Side-chain swaps in a minibinder against a sulfurtransferase

The target is a sulfurtransferase, or possibly one domain of it: MTQDQTLNDSHQQNKAIEQDDEGYLLDLESWTETIANAIAQGEGITLGAEHWEIIYLLRRFYEEYGISPVIRVLVKTVKEELGADKGNSIYLMQLFPGSPAKLAAKIAGLPKPTNCL

The starting minibinder has 93 residues: GPDYPPYSEEEKAEMVSMYLDPIREAVKSPEPREAAERFIRRIRGKAENEYELKYEMQPFLEYMERMMDEDVRYYVLAKHIANILRERLRAAQ

Computed backbone of the complex, before any changes:
Amino acid sequence: MTQDQTLNDSHQQNKAIEQDDEGYLLDLESWTETIANAIAQGEGITLGAEHWEIIYLLRRFYEEYGISPVIRVLVKTVKEELGADKGNSIYLMQLFPGSPAKLAAKIAGLPKPTNCL
Amino acid sequence: GPDYPPYSEEEKAEMVSMYLDPIREAVKSPEPREAAERFIRRIRGKAENEYELKYEMQPFLEYMERMMDEDVRYYVLAKHIANILRERLRAAQ
Repeated sequence: MTQDQTLNDSHQQNKAIEQDDEGYLLDLESWTETIANAIAQGEGITLGAEHWEIIYLLRRFYEEYGISPVIRVLVKTVKEELGADKGNSIYLMQLFPGSPAKLAAKIAGLPKPTNCL
Repeated sequence: GPDYPPYSEEEKAEMVSMYLDPIREAVKSPEPREAAERFIRRIRGKAENEYELKYEMQPFLEYMERMMDEDVRYYVLAKHIANILRERLRAAQ
């Protein structure tokens, strides 16, 4: 790891990631895995392979459809792409406690999922 | 916004039934925002204001939210419709 990377990490440690009032990334195009880890760390989550699987599933969904899925859609999508053992609310809450669809979208650098009505 | 009385369940079912094929066509589109705009125009060309347009769209949005368990693209279409309506309301203010 170079000195430049160490200095950048120190500056980012002293500088807030540009997020809205609810913690969503303001510039979606600026997302990196480093930003994802920082957001997750602020939520008390260390991102592992199973988290990344969901994060990139969400980013693919957004790329294809232009919106972030709510929990019912996320569960269905995970079930279809990753299987029923992962496509359920219990599994998703274990990875992203509280509001899984919202928390996962936030970490994935995507807009807040909202209902249609 | 304006307070509109809700459609009865029979009225909603009739409205959805009349536009079932257009809904299914829009759901299959590879361009969901453009499909949402086309669907809005097809359903209603005579809205006097953006609040009335949103009210008239409610039965279709409710149907699409129910159908998302069958195909997530119903949710995608509904969300784009809701986003467009929200944008139009903001622009009208």

The site combines the target's helical Tyr65, Arg72, Val73 and Lys76 with two loop stretches, one around Ile67 and one running from Thr114 to the terminal Leu117. The binder meets it mainly with helices 3 and 4. All structures and outcomes here are computed, so every statement about binding is a prediction from a modeled interface. Each round makes one or more swaps in the template, the best design so far, and is judged against it.

Round 1 tries Q58E in helix 3, and predicted binding is essentially unchanged. Glutamine and glutamate alike only graze the target's Leu117, so the new charge seems to have little to act on. The template stays.

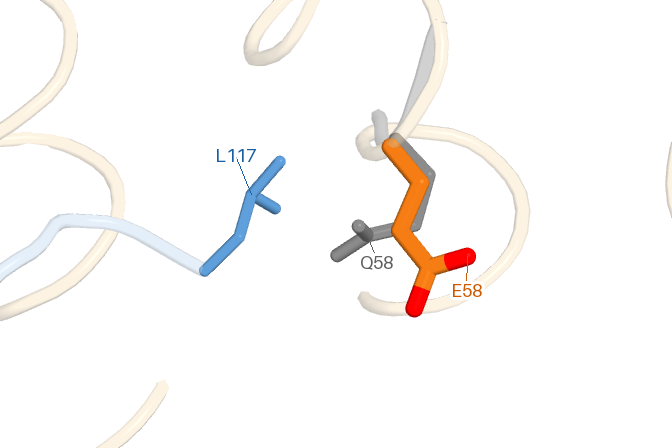
Q58E beside the target's Leu117, with the old side chain in gray, the new one in orange and the target in blue. Each close-up shows one of several predicted models, with close polar atoms joined by dashes; the text goes by what most predictions agree on, which may be fewer bonds.

Round 2, L61V+Y75D+A78S, is predicted to bind far more weakly. In the template, Leu61 rests on the target's Leu117, Ala78 on its Cys116, and Tyr75 across its Ile67, Val70, Val73 and Cys116. The variant cannot be placed reliably. Putting a charged aspartate on that nonpolar patch is a plausible cause, though the swaps cannot be separated.

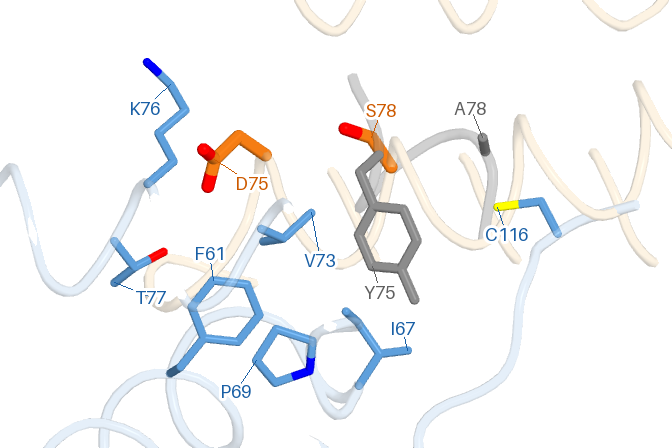
Y75D+A78S laid onto the template's pose, with target residues including Ile67, Val73 and Cys116.

Round 3 makes K79Q in helix 4 and comes out ahead in the prediction. Like lysine, glutamine touches the target's Ile67 and Cys116 and hydrogen-bonds to Thr114, perhaps suiting this partly nonpolar spot better without the charge. The binder's Tyr75 moves its hydrogen bond from the target backbone at Thr114 to Val70, and its Arg86 gains one at Asn115, while its Val72 and Arg73 give up some packing. This becomes the template.

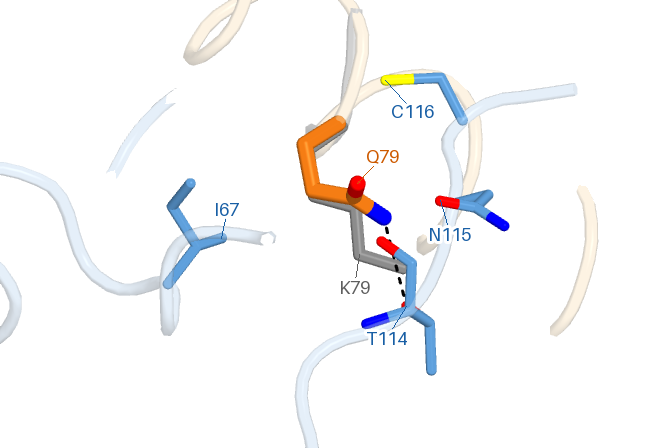
K79Q with the target's Ile67, Thr114, Asn115 and Cys116.

With V72E+H80W+N83M in round 4, predicted binding is much weaker. The binder's Val72 lies against the target's Phe61 and Tyr65; glutamate instead forms a salt bridge with the target's Lys76 but approaches its like-charged Glu80. On the binder, Trp80 keeps histidine's contacts, Met83 reaches the target's Ile67, and Arg86 loses its hydrogen bond. The gains apparently fail to cover the losses.

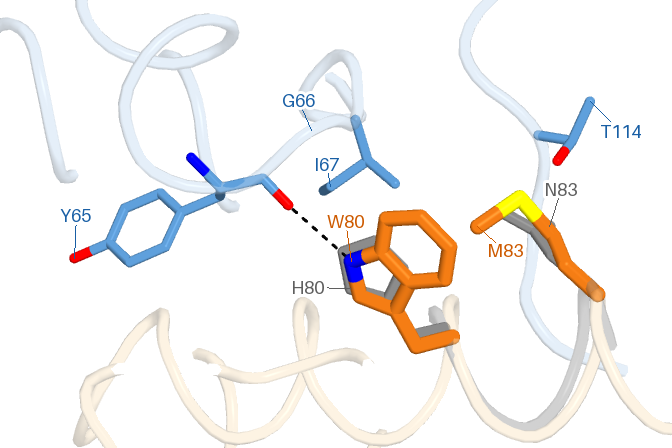
H80W+N83M near the target's Tyr65, Gly66, Ile67 and Thr114.

Round 5 brings V72K+Y75A+Q79Y, which is predicted to destabilize the complex greatly. No dependable pose emerges. Alanine cannot fill the place of the binder's Tyr75 against the target's Ile67, Pro69, Val70 and Val73, although the new charge at 72 or the bulk at 79 may also contribute.

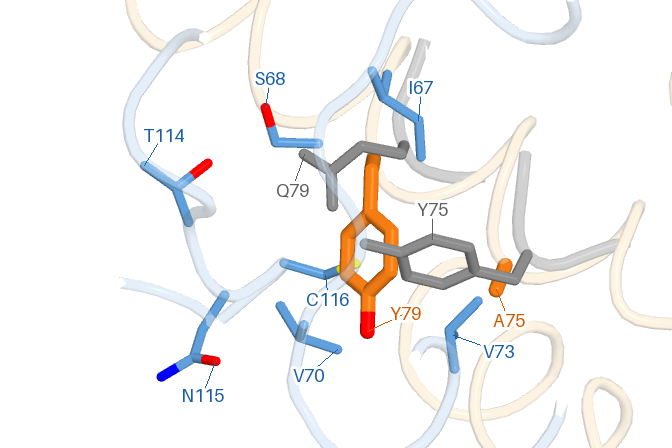
Y75A+Q79Y among target residues including Ile67, Val70, Val73 and Thr114.

In round 6, H80R falls far behind in the prediction. The binder's His80, in helix 4, hydrogen-bonds to the backbone of the target's Tyr65 and lies over Gly66 and Ile67. With arginine the pose becomes uncertain, suggesting that a long, charged chain cannot stand in for the compact ring.

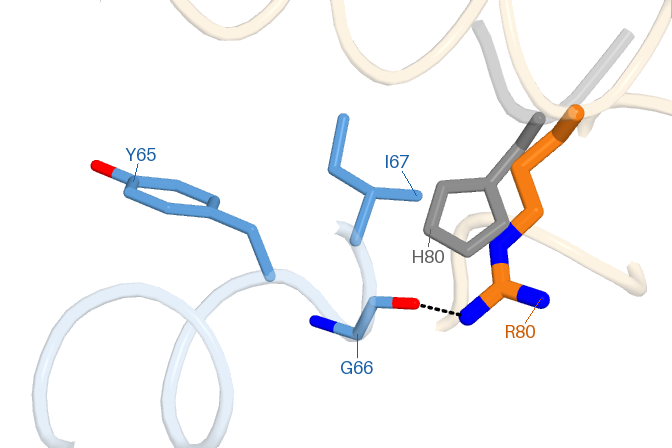
H80R beside the target's Tyr65, Gly66 and Ile67.

Round 7 combines P32D+L61R+E65F, and predicted binding is far weaker. The template's Pro32, in helix 2, touches the target's Tyr65, while its Leu61 and Glu65 meet the target's Leu117. Turning nonpolar contacts into charged ones may hurt, but there is no reliable pose to show it.

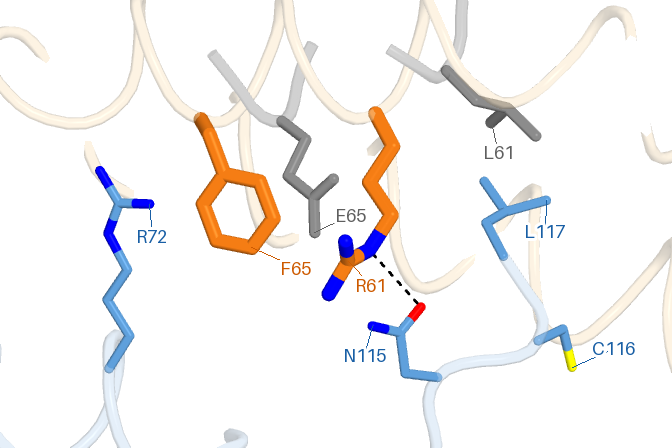
L61R+E65F with the target's Arg72, Asn115, Cys116 and Leu117.

Round 8, D3S+E31K+Q79T, is predicted to bind more tightly. Binder loop positions 3 and 31 make no lasting target contact before or after. Thr79 stays against the target's Ile67 but drops glutamine's contacts with Thr114 and Cys116. The binder's Tyr75 also leaves Cys116, while its Arg86 adds a hydrogen bond to the backbone of the target's Leu117. A shorter side chain may let the target's tail settle differently, but the loop swaps also change the binder's charge, so the credit cannot be assigned. All three enter the template.

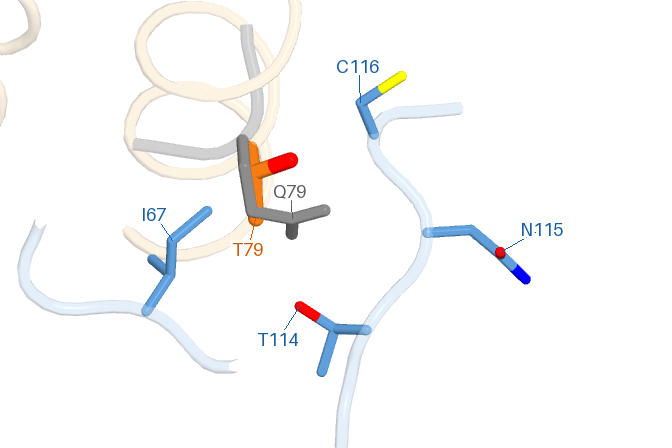
Q79T with the target's Ile67, Thr114, Asn115 and Cys116.

Round 9 tests L61I+M68R+R86L, which comes out far behind in the prediction. The binder's Ile61 rests on the target's Leu117, but replacing Met68 puts a positive charge beside the target's Arg72, and Leu86 loses arginine's hydrogen bonds to the tail. Repulsion and lost anchoring could both matter.

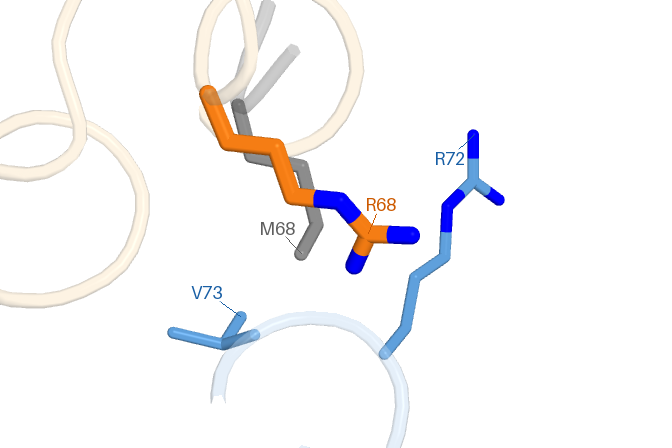
M68R beside the target's Arg72 and Val73.

For Q58L+V76R+H80L in round 10, predicted binding is much weaker, and the model finds no trustworthy arrangement. The template's Val76 sits on the target's Tyr65 and Ile67, probably a poor home for arginine, and a leucine side chain at 80 cannot supply histidine's hydrogen bond.

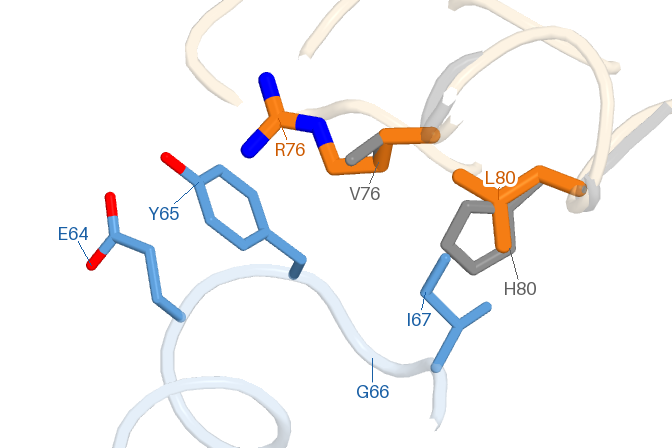
V76R+H80L laid onto the template's pose, with the target's Glu64, Tyr65, Gly66 and Ile67.

Round 11 places A82I in helix 4 and is predicted to bind more weakly. Isoleucine still touches the target's Cys116, but the binder's Glu65 and Ala78 no longer do, and its Arg86 releases the target's Asn115. Despite new contacts from the binder's Tyr75 and Thr79, the extra bulk seems to unsettle the tail.

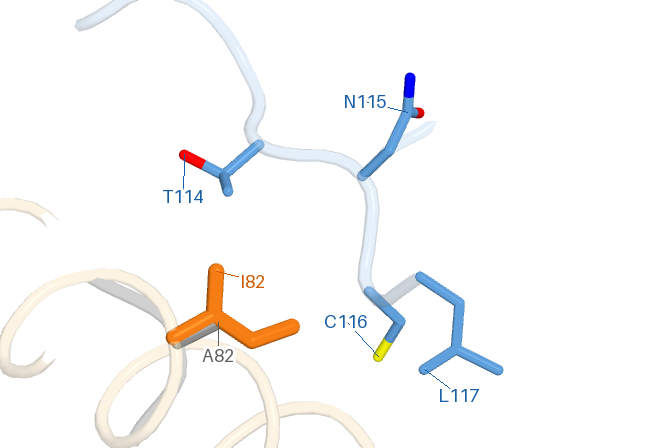
A82I with the target's Thr114 through Leu117.

A78Y, in round 12, is predicted to destabilize the complex severely. Tyrosine keeps alanine's contact with the target's Cys116, yet the binder's Glu65 loses both Cys116 and Leu117, and its Arg86 loses the bond to Leu117. The ring probably crowds the target's tail away.

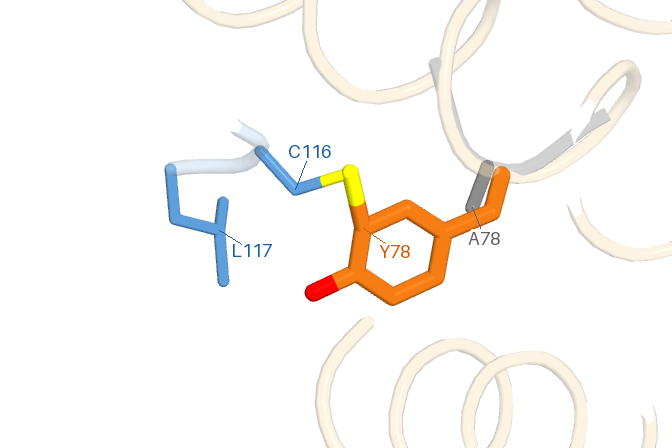
A78Y beside the target's Cys116 and Leu117.

Round 13 tries H80S, and predicted binding is far weaker. Serine keeps none of histidine's contacts with the target's Tyr65, Gly66 and Ile67, and the binder's Arg86 lets go of the target's Leu117. Serine can form hydrogen bonds but is presumably too short to reach.

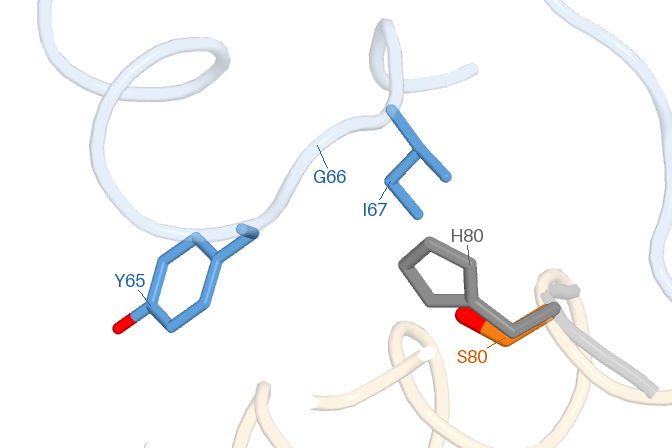
H80S beside the target's Tyr65, Gly66 and Ile67.

In round 14, A82S lands far behind in the prediction. Serine preserves the packing against the target's Cys116 and adds a hydrogen bond to its backbone. Elsewhere the binder gains contacts with the target's Val73 and Lys76 and loses some with Tyr65 and Gly66. These shifts do not explain so large a drop, though the cost of taking a hydroxyl out of water might.

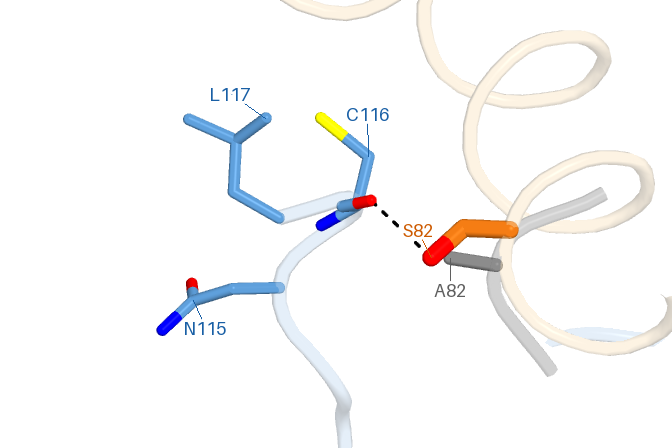
A82S with the target's Asn115, Cys116 and Leu117.

Round 15, D69Q+A78W+T79M, is predicted to bind far more weakly. Gln69 trades aspartate's salt bridge with the target's Arg72 for a hydrogen bond from its own backbone to the target's Lys76. The binder's Trp78 still meets the target's Cys116, and Met79 spreads along the tail, but the binder's Glu65, Met68 and Arg86 all lose contacts. Crowding and the missing charge pair are both plausible causes.

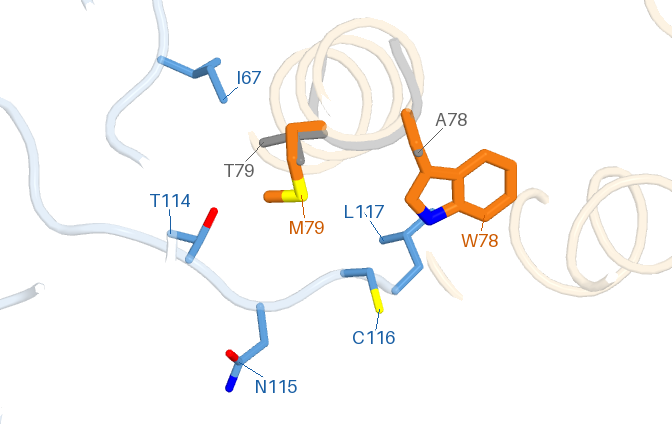
A78W+T79M with the target's Ile67 and Thr114 through Leu117.

Round 16 makes M68F+V76W+H80V, and predicted binding is much weaker. Large rings replace the side chains that meet the target's Arg72, Tyr65 and Ile67, and histidine's hydrogen-bonding group is removed. With no credible pose, the share of each is unknown.

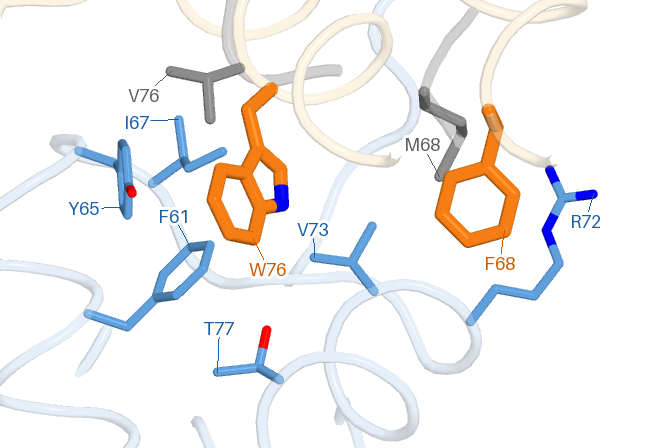
M68F+V76W among target residues including Tyr65, Ile67, Arg72 and Val73.

The best design is the template from round 8, which carries D3S+E31K+K79T relative to the start and is predicted to bind far more tightly: GPSYPPYSEEEKAEMVSMYLDPIREAVKSPKPREAAERFIRRIRGKAENEYELKYEMQPFLEYMERMMDEDVRYYVLATHIANILRERLRAAQ

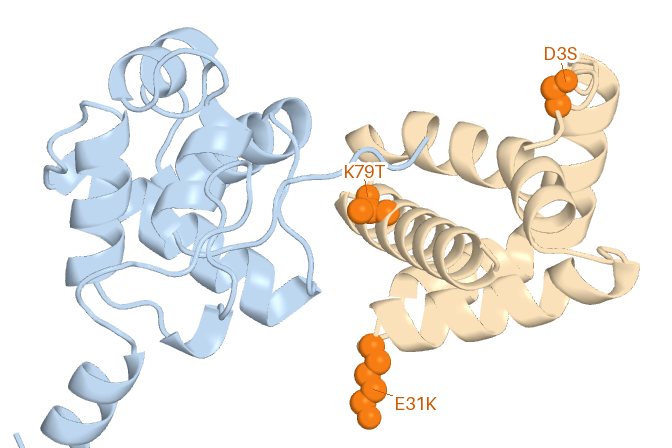
The final complex, with the target in pale blue, the binder in pale orange and the side chains that differ from the start as orange spheres.

The predictions favor a binder whose helix 4 covers the target's nonpolar patch around Ile67 and hydrogen-bonds to nearby backbone. Single swaps give the firmest lessons. Binder position 80 prefers histidine to arginine or serine. Facing the target's Cys116, alanine is preferred to tyrosine at 78 and to both isoleucine and serine at 82. At 79, neutral glutamine improves on lysine, and the best design has the smaller threonine.

Evidence from combined swaps is less direct, but it favors keeping the binder's aromatic Tyr75 and compact Val76 on the nonpolar patch, its Arg86 bonded to the tail's backbone, and its Met68 and acidic Asp69 beside the target's Arg72. The predictions discourage charge on the patch, positive charge next to that arginine, and extra bulk against the target's Cys116.